# Design review: a helical minibinder for a bacterial polyketide cyclase family protein

The starting design is a 92-residue minibinder that lays its first and third helices against a bacterial protein of the polyketide cyclase / dehydrase and lipid transport family. All structures and binding effects described here are computed predictions, not laboratory measurements.

Target sequence: MIRTPWTRTPAGARRARRPRQFRRVTTTGPAAVDVAWARYADLRLWPRWAPQIRAVEAPRRRLRAGLRGVVHAPLGLRVPFVVEEVDDAARTWRWTVRVAGTAVSMTHDLTATPRGTRAGLTVHGPAVVALAYRLPARVALRRLCRAHL

Starting binder: DDDDDDRDDDEDDMDAIAEFGAMLLSIAIVMSALDIKNSKLMDKLYKELMKAAKKLIKAADDGDSEEIREIMEEAMDRAEDLVEAYLDKKDR

The two are predicted to dock like this:
Amino acid sequence: MIRTPWTRTPAGARRARRPRQFRRVTTTGPAAVDVAWARYADLRLWPRWAPQIRAVEAPRRRLRAGLRGVVHAPLGLRVPFVVEEVDDAARTWRWTVRVAGTAVSMTHDLTATPRGTRAGLTVHGPAVVALAYRLPARVALRRLCRAHL
Amino acid sequence: DDDDDDRDDDEDDMDAIAEFGAMLLSIAIVMSALDIKNSKLMDKLYKELMKAAKKLIKAADDGDSEEIREIMEEAMDRAEDLVEAYLDKKDR
Repeated sequence: MIRTPWTRTPAGARRARRPRQFRRVTTTGPAAVDVAWARYADLRLWPRWAPQIRAVEAPRRRLRAGLRGVVHAPLGLRVPFVVEEVDDAARTWRWTVRVAGTAVSMTHDLTATPRGTRAGLTVHGPAVVALAYRLPARVALRRLCRAHL
Repeated sequence: DDDDDDRDDDEDDMDAIAEFGAMLLSIAIVMSALDIKNSKLMDKLYKELMKAAKKLIKAADDGDSEEIREIMEEAMDRAEDLVEAYLDKKDR
């Protein structure tokens, strides 16, 4: 890395000290991995396990790359989204949502365990969002992985 | 008066508002979603919100932007612990 000692970071770069962050949440639960995957794959089920989602508007029920829609969040918030990738074999998928004009990227993964499923979510976005989303996300993943919705 | 006053005060106030707002929304979502008849959890989460709000106001008045972020992280960690303990008890 080539850096001179007199190249001071300007005031705008102090705001860049709060860059986008990655934060990860994981949980385990008794649902079989295929059951948990089906709960991701059917958008009508999202409000059943995700406390931050009241409803989903989308042209299709089934999760697929390129799918666009709107999540209806609490307080009347409308959150547009696009599904970027879905890998059924690896049981991973990724989507981008827009909150107040800011993109937040989320990657979901499921791994089978002897007692059910481990679910992970990696959030990439503004630091305050990535941190605050951990709480509803933990509840969501816990519910996603329950034996019954 | 000087350049520090203009930048630090406004940015610290906005940072504190953003941190509290995100924490409030996050906790409100969880409280709404959990079928809570357990007033103890709701009281504990409310207490954590109010503690965080007081600390954030003080940190913003002191111009301590690093403290603002630390307050949010600690408050969210405590809220997550409370919710996790509640869920573990219910899932037994």

Binder helix 1 sets Ile29 against target Pro51, Gln52 and Pro74, and Val30 against Leu135, Pro136 and Val139 on a target helix. Binder helix 3 follows that same helix, covering target Leu131 and Ala132 with Met72 and Met76. Its acidic side chains form salt bridges with target Arg23, Arg134, Arg138 and Arg142.

Each mutant is made from, and compared with, the parent sequence, meaning the best design so far. Edits always refer to binder positions.

## 1. A33I+D91N

Ala33 rests on target Pro51 and makes a backbone hydrogen bond with target Arg143, while Asp91 pairs with target Arg142. The edits are predicted to be strongly deleterious and are dropped. The model cannot place this binder reliably, so crowding by the branched isoleucine and loss of the salt bridge are only possible explanations.

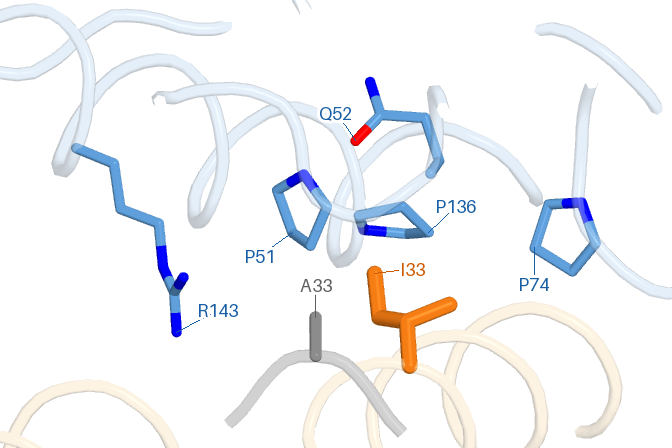
A33I near target Pro51 and Arg143, with the old side chain in gray, the new one in orange and target residues in blue. The close-ups each come from a single predicted structure, whose polar contacts are dashed; the description keeps to bonds found in a majority of the models.

## 2. I27F+E80Q

Ile27 grazes target Leu135, whereas Glu80 lies against it and forms salt bridges with target Arg134 and Arg138. By the model, this mutant is less likely to bind, and the parent sequence stays. Phe27 meets target Leu135, but Gln80 only brushes its former partners. Giving up both charge pairing and packing at position 80 may outweigh the new aromatic contact.

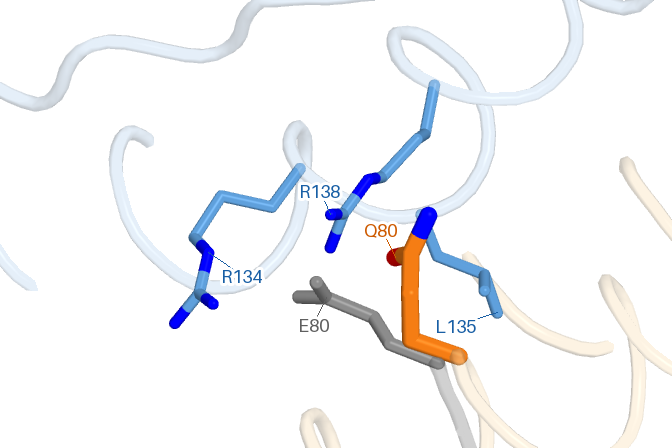
E80Q beside target Arg134, Leu135 and Arg138.

## 3. A18D+M72F

Ala18 lightly touches target Val128, and Met72 covers target Leu131 and Ala132. The pair is predicted to be beneficial and is carried forward. The binder shifts, with Phe72 against target Val128 and Leu131, Asp18 still marginal, and Asp77 parted from target Arg134. A broad ring plausibly suits this nonpolar patch, although neither edit is tested alone.

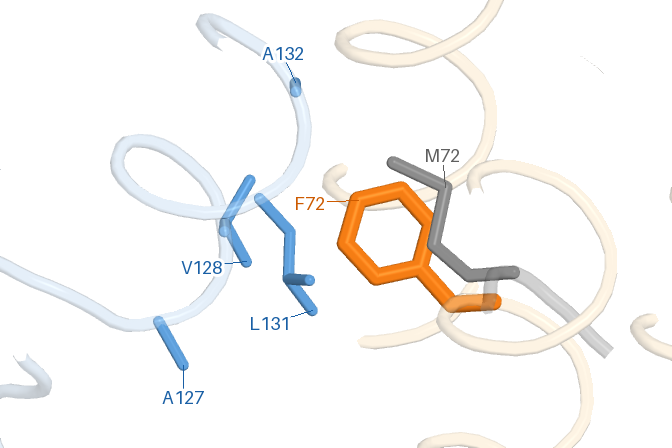
M72F among target Ala127, Val128, Leu131 and Ala132.

## 4. E19S

In the parent sequence, Glu19 on helix 1 forms a salt bridge with target Arg18. Serine makes binding more likely, by the model, and is kept. Ser19 only skims target Val128, and binder Asp15 also lets go of target Arg18. The binder resettles, bringing Met14 onto target Ala127 and Val128, and Phe72 onto target Ala132. The shorter side chain may allow a closer fit to the target helix.

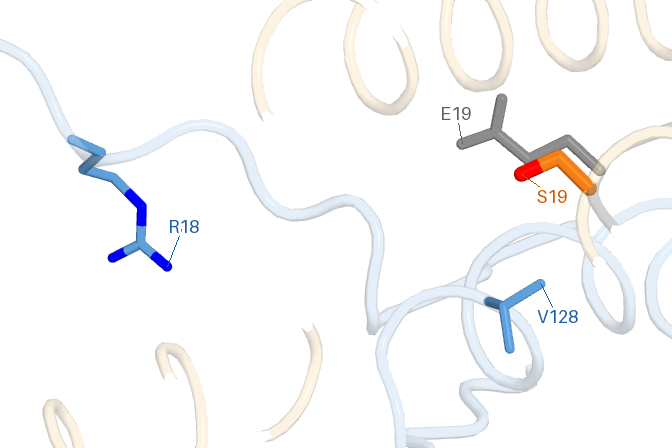
E19S with target Arg18 and Val128.

## 5. D15L+E80I

Asp15 now has no steady partner, while Glu80 still contacts target Leu135 and pairs with target Arg134 and Arg138. These edits are predicted to be beneficial, and both enter the parent sequence. In a shifted pose, Ile80 lies against all three residues, and Leu15 grazes target Arg18 and Val128. Binder Met14 loses its packing, and binder Ser26 its hydrogen bond to the backbone of target Ala132.

Arginine has a nonpolar stem beneath its charged tip, so isoleucine may replace the salt bridges with useful packing, which glutamine did not supply. Leu15 could also contribute.

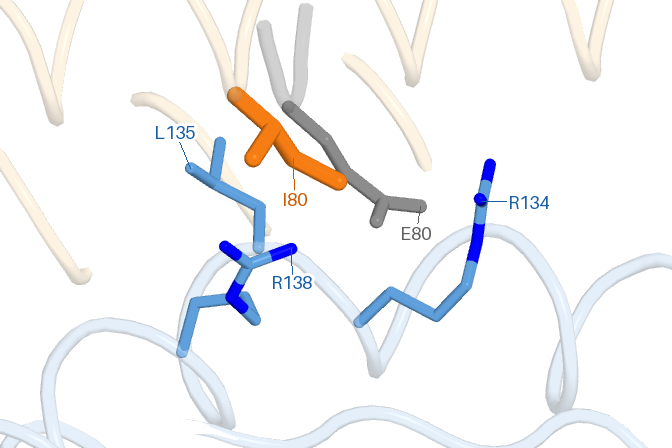
E80I against target Arg134, Leu135 and Arg138.

## 6. D77S+D88E

On helix 3, Asp77 is once again paired with target Arg134, and Asp88 pairs with target Arg142. The model finds the mutant far less likely to bind, so it is set aside. Glu88 keeps its salt bridge, but Ser77 has no lasting contact, and binder Leu87 loses a backbone hydrogen bond with target Arg142. Either loss may matter, though mutant 3 improved without the Asp77 bridge.

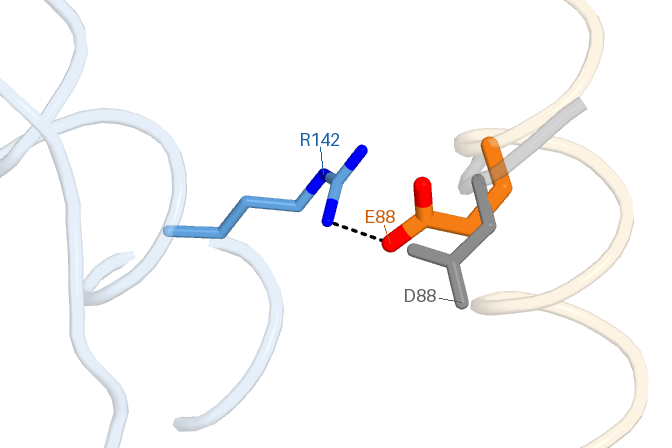
D88E next to target Arg142.

## 7. D5E+A33W

Asp5 brushes target Arg17, and Ala33 sits on target Pro51. The change is predicted to be neutral and is not retained. Glu5 has no stable contact, while Trp33 spreads over target Arg48, Trp49, Ala50, Pro51 and Arg143. There seems to be room for a large ring here, but added contact need not mean a better design.

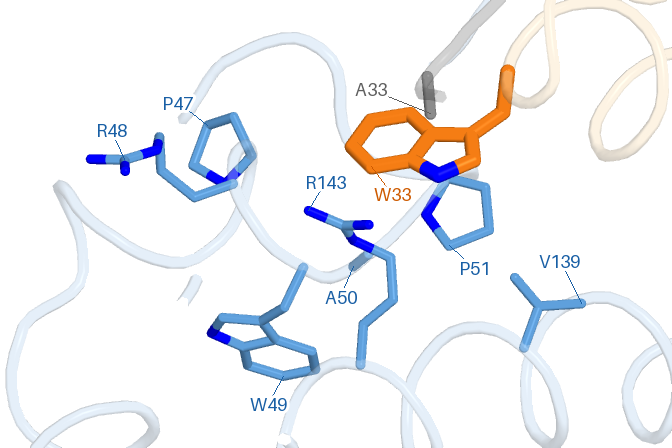
A33W alongside target Arg48, Trp49, Ala50, Pro51 and Arg143.

## 8. A22R+L87Y

Ala22 lightly contacts target Val128 and Ala132, and Leu87 meets target Arg142 through packing and a backbone hydrogen bond. The predicted effect is strongly deleterious, leaving the parent sequence in place. No dependable pose emerges. Arginine may fit poorly against the nonpolar face of the target helix, or tyrosine may disturb the contacts around target Arg142.

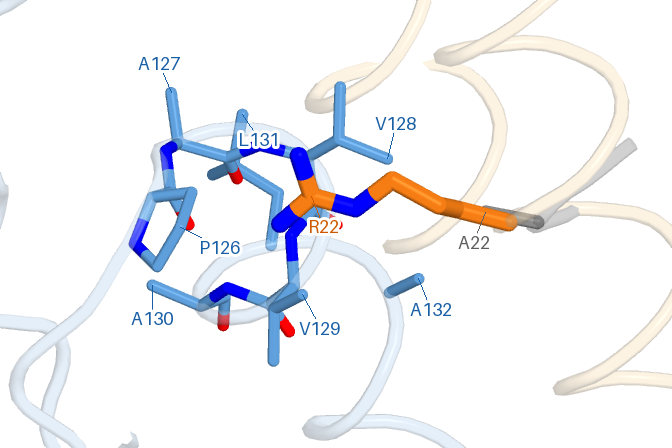
A22R, with the mutant laid onto the earlier design's pose, near target Val128 and Ala132.

## 9. A85S

Ala85 lies on helix 3 without any consistent target contact. Serine is predicted to be neutral, and alanine stays. Ser85 finds no partner either, as expected of a small change away from the interface.

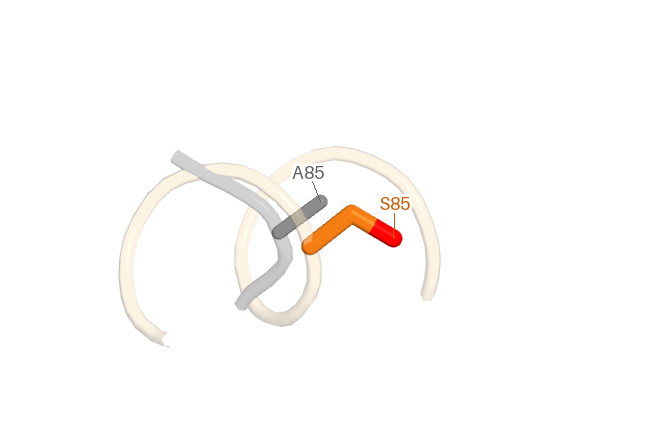
A85S, with no target residue close enough to draw.

## 10. D5G+R69A

Asp5 grazes target Arg17, while Arg69 on helix 3 just reaches target Ala127 and Leu131. By the model, binding is about as likely as before, and neither edit is kept. The pose moves, leaving Gly5 free of the target and Ala69 in faint contact with target Arg18. Both original side chains probably contribute little.

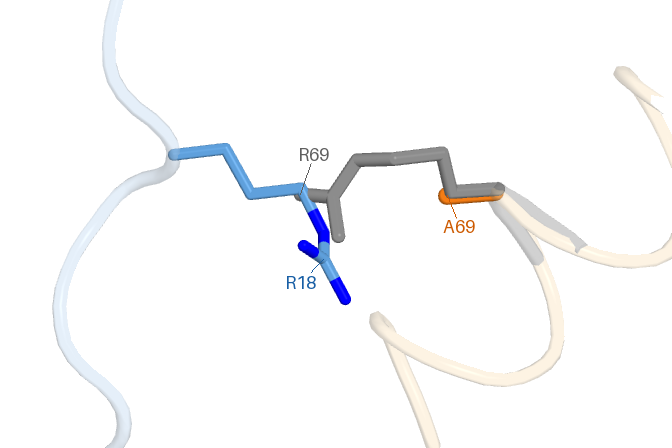
R69A near target Arg18, with the old binder laid onto the new pose.

## 11. E84W+L87D

Glu84 forms a salt bridge with target Arg138, and Leu87 lies along target Arg142. This combination is predicted to be strongly deleterious and is discarded. With no trustworthy pose, the cause is uncertain. The edits remove a charge partner and a nonpolar contact about one helical turn apart, and placing a new acid near the target arginines apparently does not compensate.

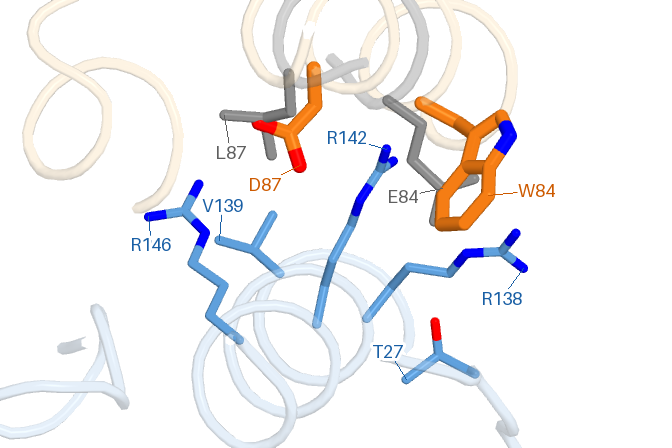
E84W+L87D with target Arg138, Val139, Arg142 and Arg146.

## 12. D5E+R7Q

Near the binder's N-terminus, Asp5 skims target Arg17 and Arg7 has no regular partner. The edits are predicted to be neutral, so the parent sequence stands. Neither new side chain engages the target, although binder Leu15 settles against target Arg18. Together with mutants 7 and 10, this suggests that position 5 is tolerant.

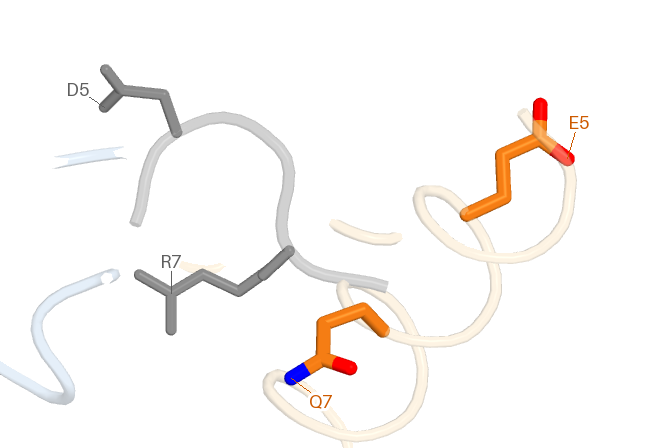
D5E+R7Q, with the old binder laid onto the new pose and no target residue near enough to draw.

## 13. A22M+V30E

Ala22 lies just within reach of target Val128 and Ala132, and Val30 nestles against target Leu135, Pro136 and Val139. The mutant is less likely to bind, by the model, and is not adopted. Met22 contacts target Val128, Val129 and Ala132, while Glu30 keeps valine's neighbors. The binder shifts, drawing its Ile29 off target Pro51 and Gln52. Putting a charge on a nonpolar patch is a likely cost, though bulk at position 22 may add to it.

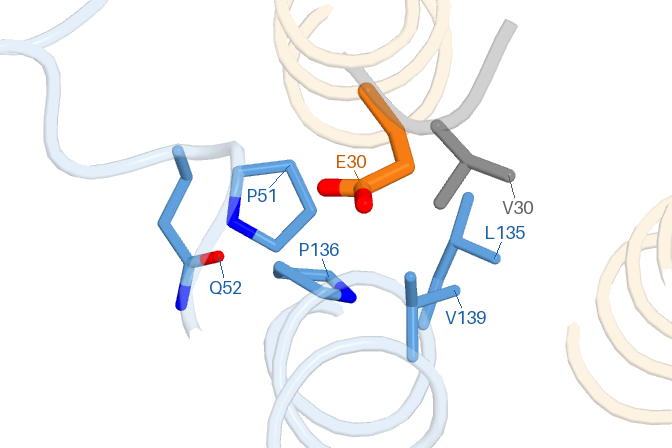
V30E among target Pro51, Gln52, Leu135, Pro136 and Val139.

## 14. E11R+V30L

Glu11 pairs with target Arg18, and Val30 occupies the patch formed by target Leu135, Pro136 and Val139. Binding becomes far less likely in the model, and both edits are dropped. Arg11 loses the salt bridge, and Leu30 trades target Pro136 for Pro51, which binder Ile29 leaves as the pose shifts. Charge reversal beside an arginine and a poorer fit for the longer leucine are both plausible causes.

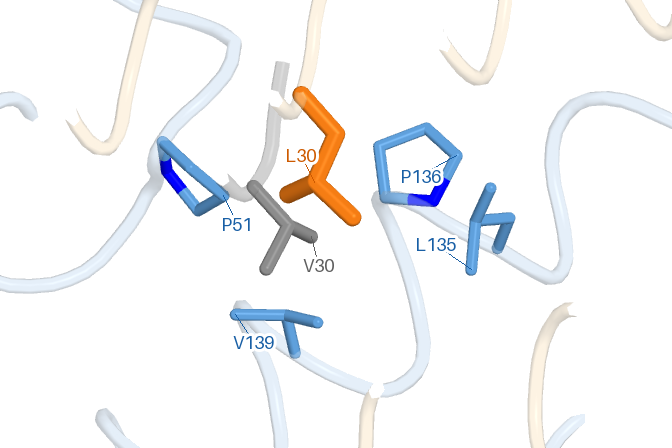
V30L with target Pro51, Leu135, Pro136 and Val139.

## 15. A33G+R69F

Ala33 rests on target Pro51, and Arg69 makes glancing contact with target Ala127 and Leu131. The pair is predicted to be beneficial, and this mutant becomes the parent sequence. Phe69 sits on target Ala127, while Gly33 only brushes target Pro51 and Arg54. Binder Leu34 takes over target Pro51 from binder Ile29 and reaches target Arg143, and binder Leu87 gains target Val139. The ring may extend the nonpolar interface while glycine lets its neighbor approach, but their effects cannot be separated.

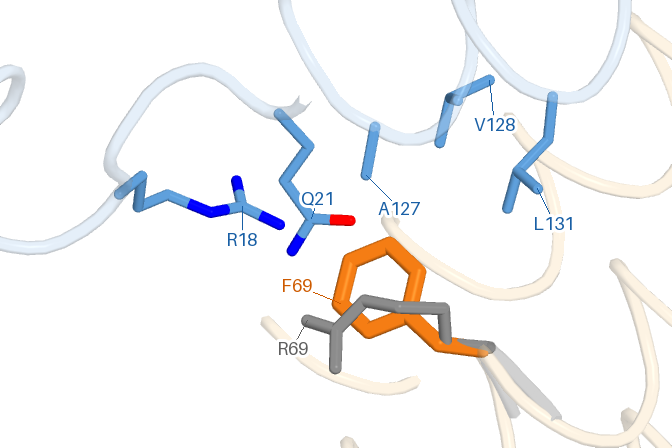
R69F near target Arg18, Ala127, Val128 and Leu131.

## 16. D10R+S26A

Asp10 has no persistent contact, and Ser26 fits against target Ala132 and Leu135. The predicted effect is neutral, and the edits are not carried forward. Arg10 remains unengaged and Ala26 keeps the same partners, suggesting that the hydroxyl is dispensable. Binder Asp12 and Phe69 pick up target Arg17 and Arg18, respectively, without evident benefit.

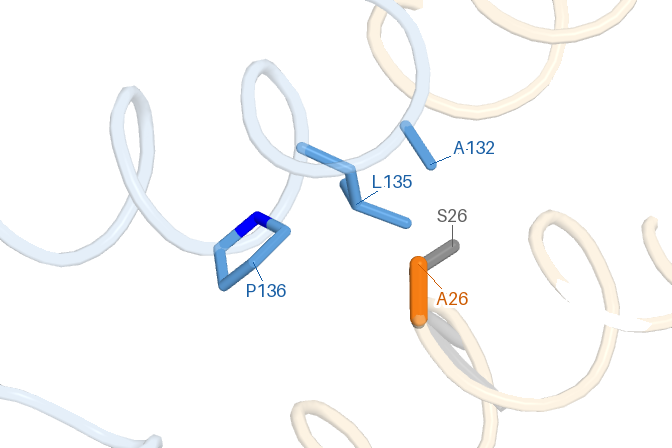
S26A facing target Ala132, Leu135 and Pro136.

## 17. S26L+L34E

Ser26 faces target Ala132 and Leu135, while Leu34 contacts target Pro51, Val139 and Arg143. These edits are predicted to be strongly deleterious and are left out. The model settles on no reliable arrangement. Leucine may be too large where serine and alanine both fit, and glutamate may forfeit the nonpolar packing of Leu34.

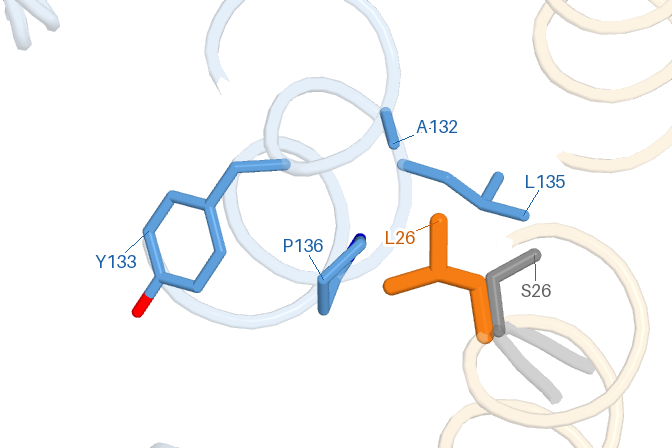
S26L beside target Ala132, Tyr133, Leu135 and Pro136.

## The final design and what the target favors

The best design is mutant 15, which carries D15L+A18D+E19S+A33G+R69F+M72F+E80I. By the model, it is far more likely to bind than the starting design, and its interface is predicted with confidence.

Final binder: DDDDDDRDDDEDDMLAIDSFGAMLLSIAIVMSGLDIKNSKLMDKLYKELMKAAKKLIKAADDGDSEEIFEIFEEAMDRAIDLVEAYLDKKDR

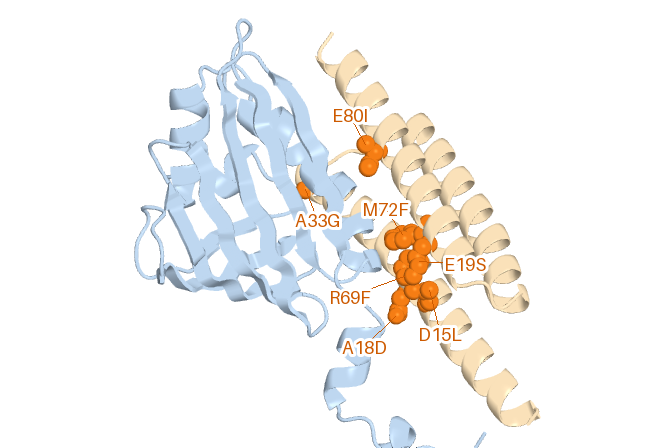
The final complex, with the target in pale blue, the binder in pale orange and side chains that differ from the start as orange spheres.

The predictions favor nonpolar coverage of the target helix from Ala127 to Val139. On binder helix 3, that means aromatic rings at 69 and 72, followed by Met76, Ile80, Val83 and Leu87. Acids border this strip: binder Glu73, Asp77 and Glu84 pair with target Arg23, Arg134 and Arg138, respectively, and binder Asp88 and Asp91 share target Arg142.

On binder helix 1, the predictions favor small residues at 19, 22 and 26, valine at 30 and leucine at 34, with glycine beside it at 33. Binder Leu25 and Ile29 add packing against target Leu77, Gln52 and Pro74, and binder Ser32 hydrogen-bonds to target Arg54. Binder positions 5, 7, 10 and 85 appear to matter little.

The model's results argue against bulk at 22 or 26, acids at the packing positions 30, 34 and 87, a longer side chain at 30, charge reversal at 11, and removing the acids at 77, 84 or 91. These cautions all come from paired edits, so each is an inference. Salt bridges are not all worth keeping, however: those at 19 and 80 disappear in mutants predicted to improve, with nonpolar packing apparently making up the difference.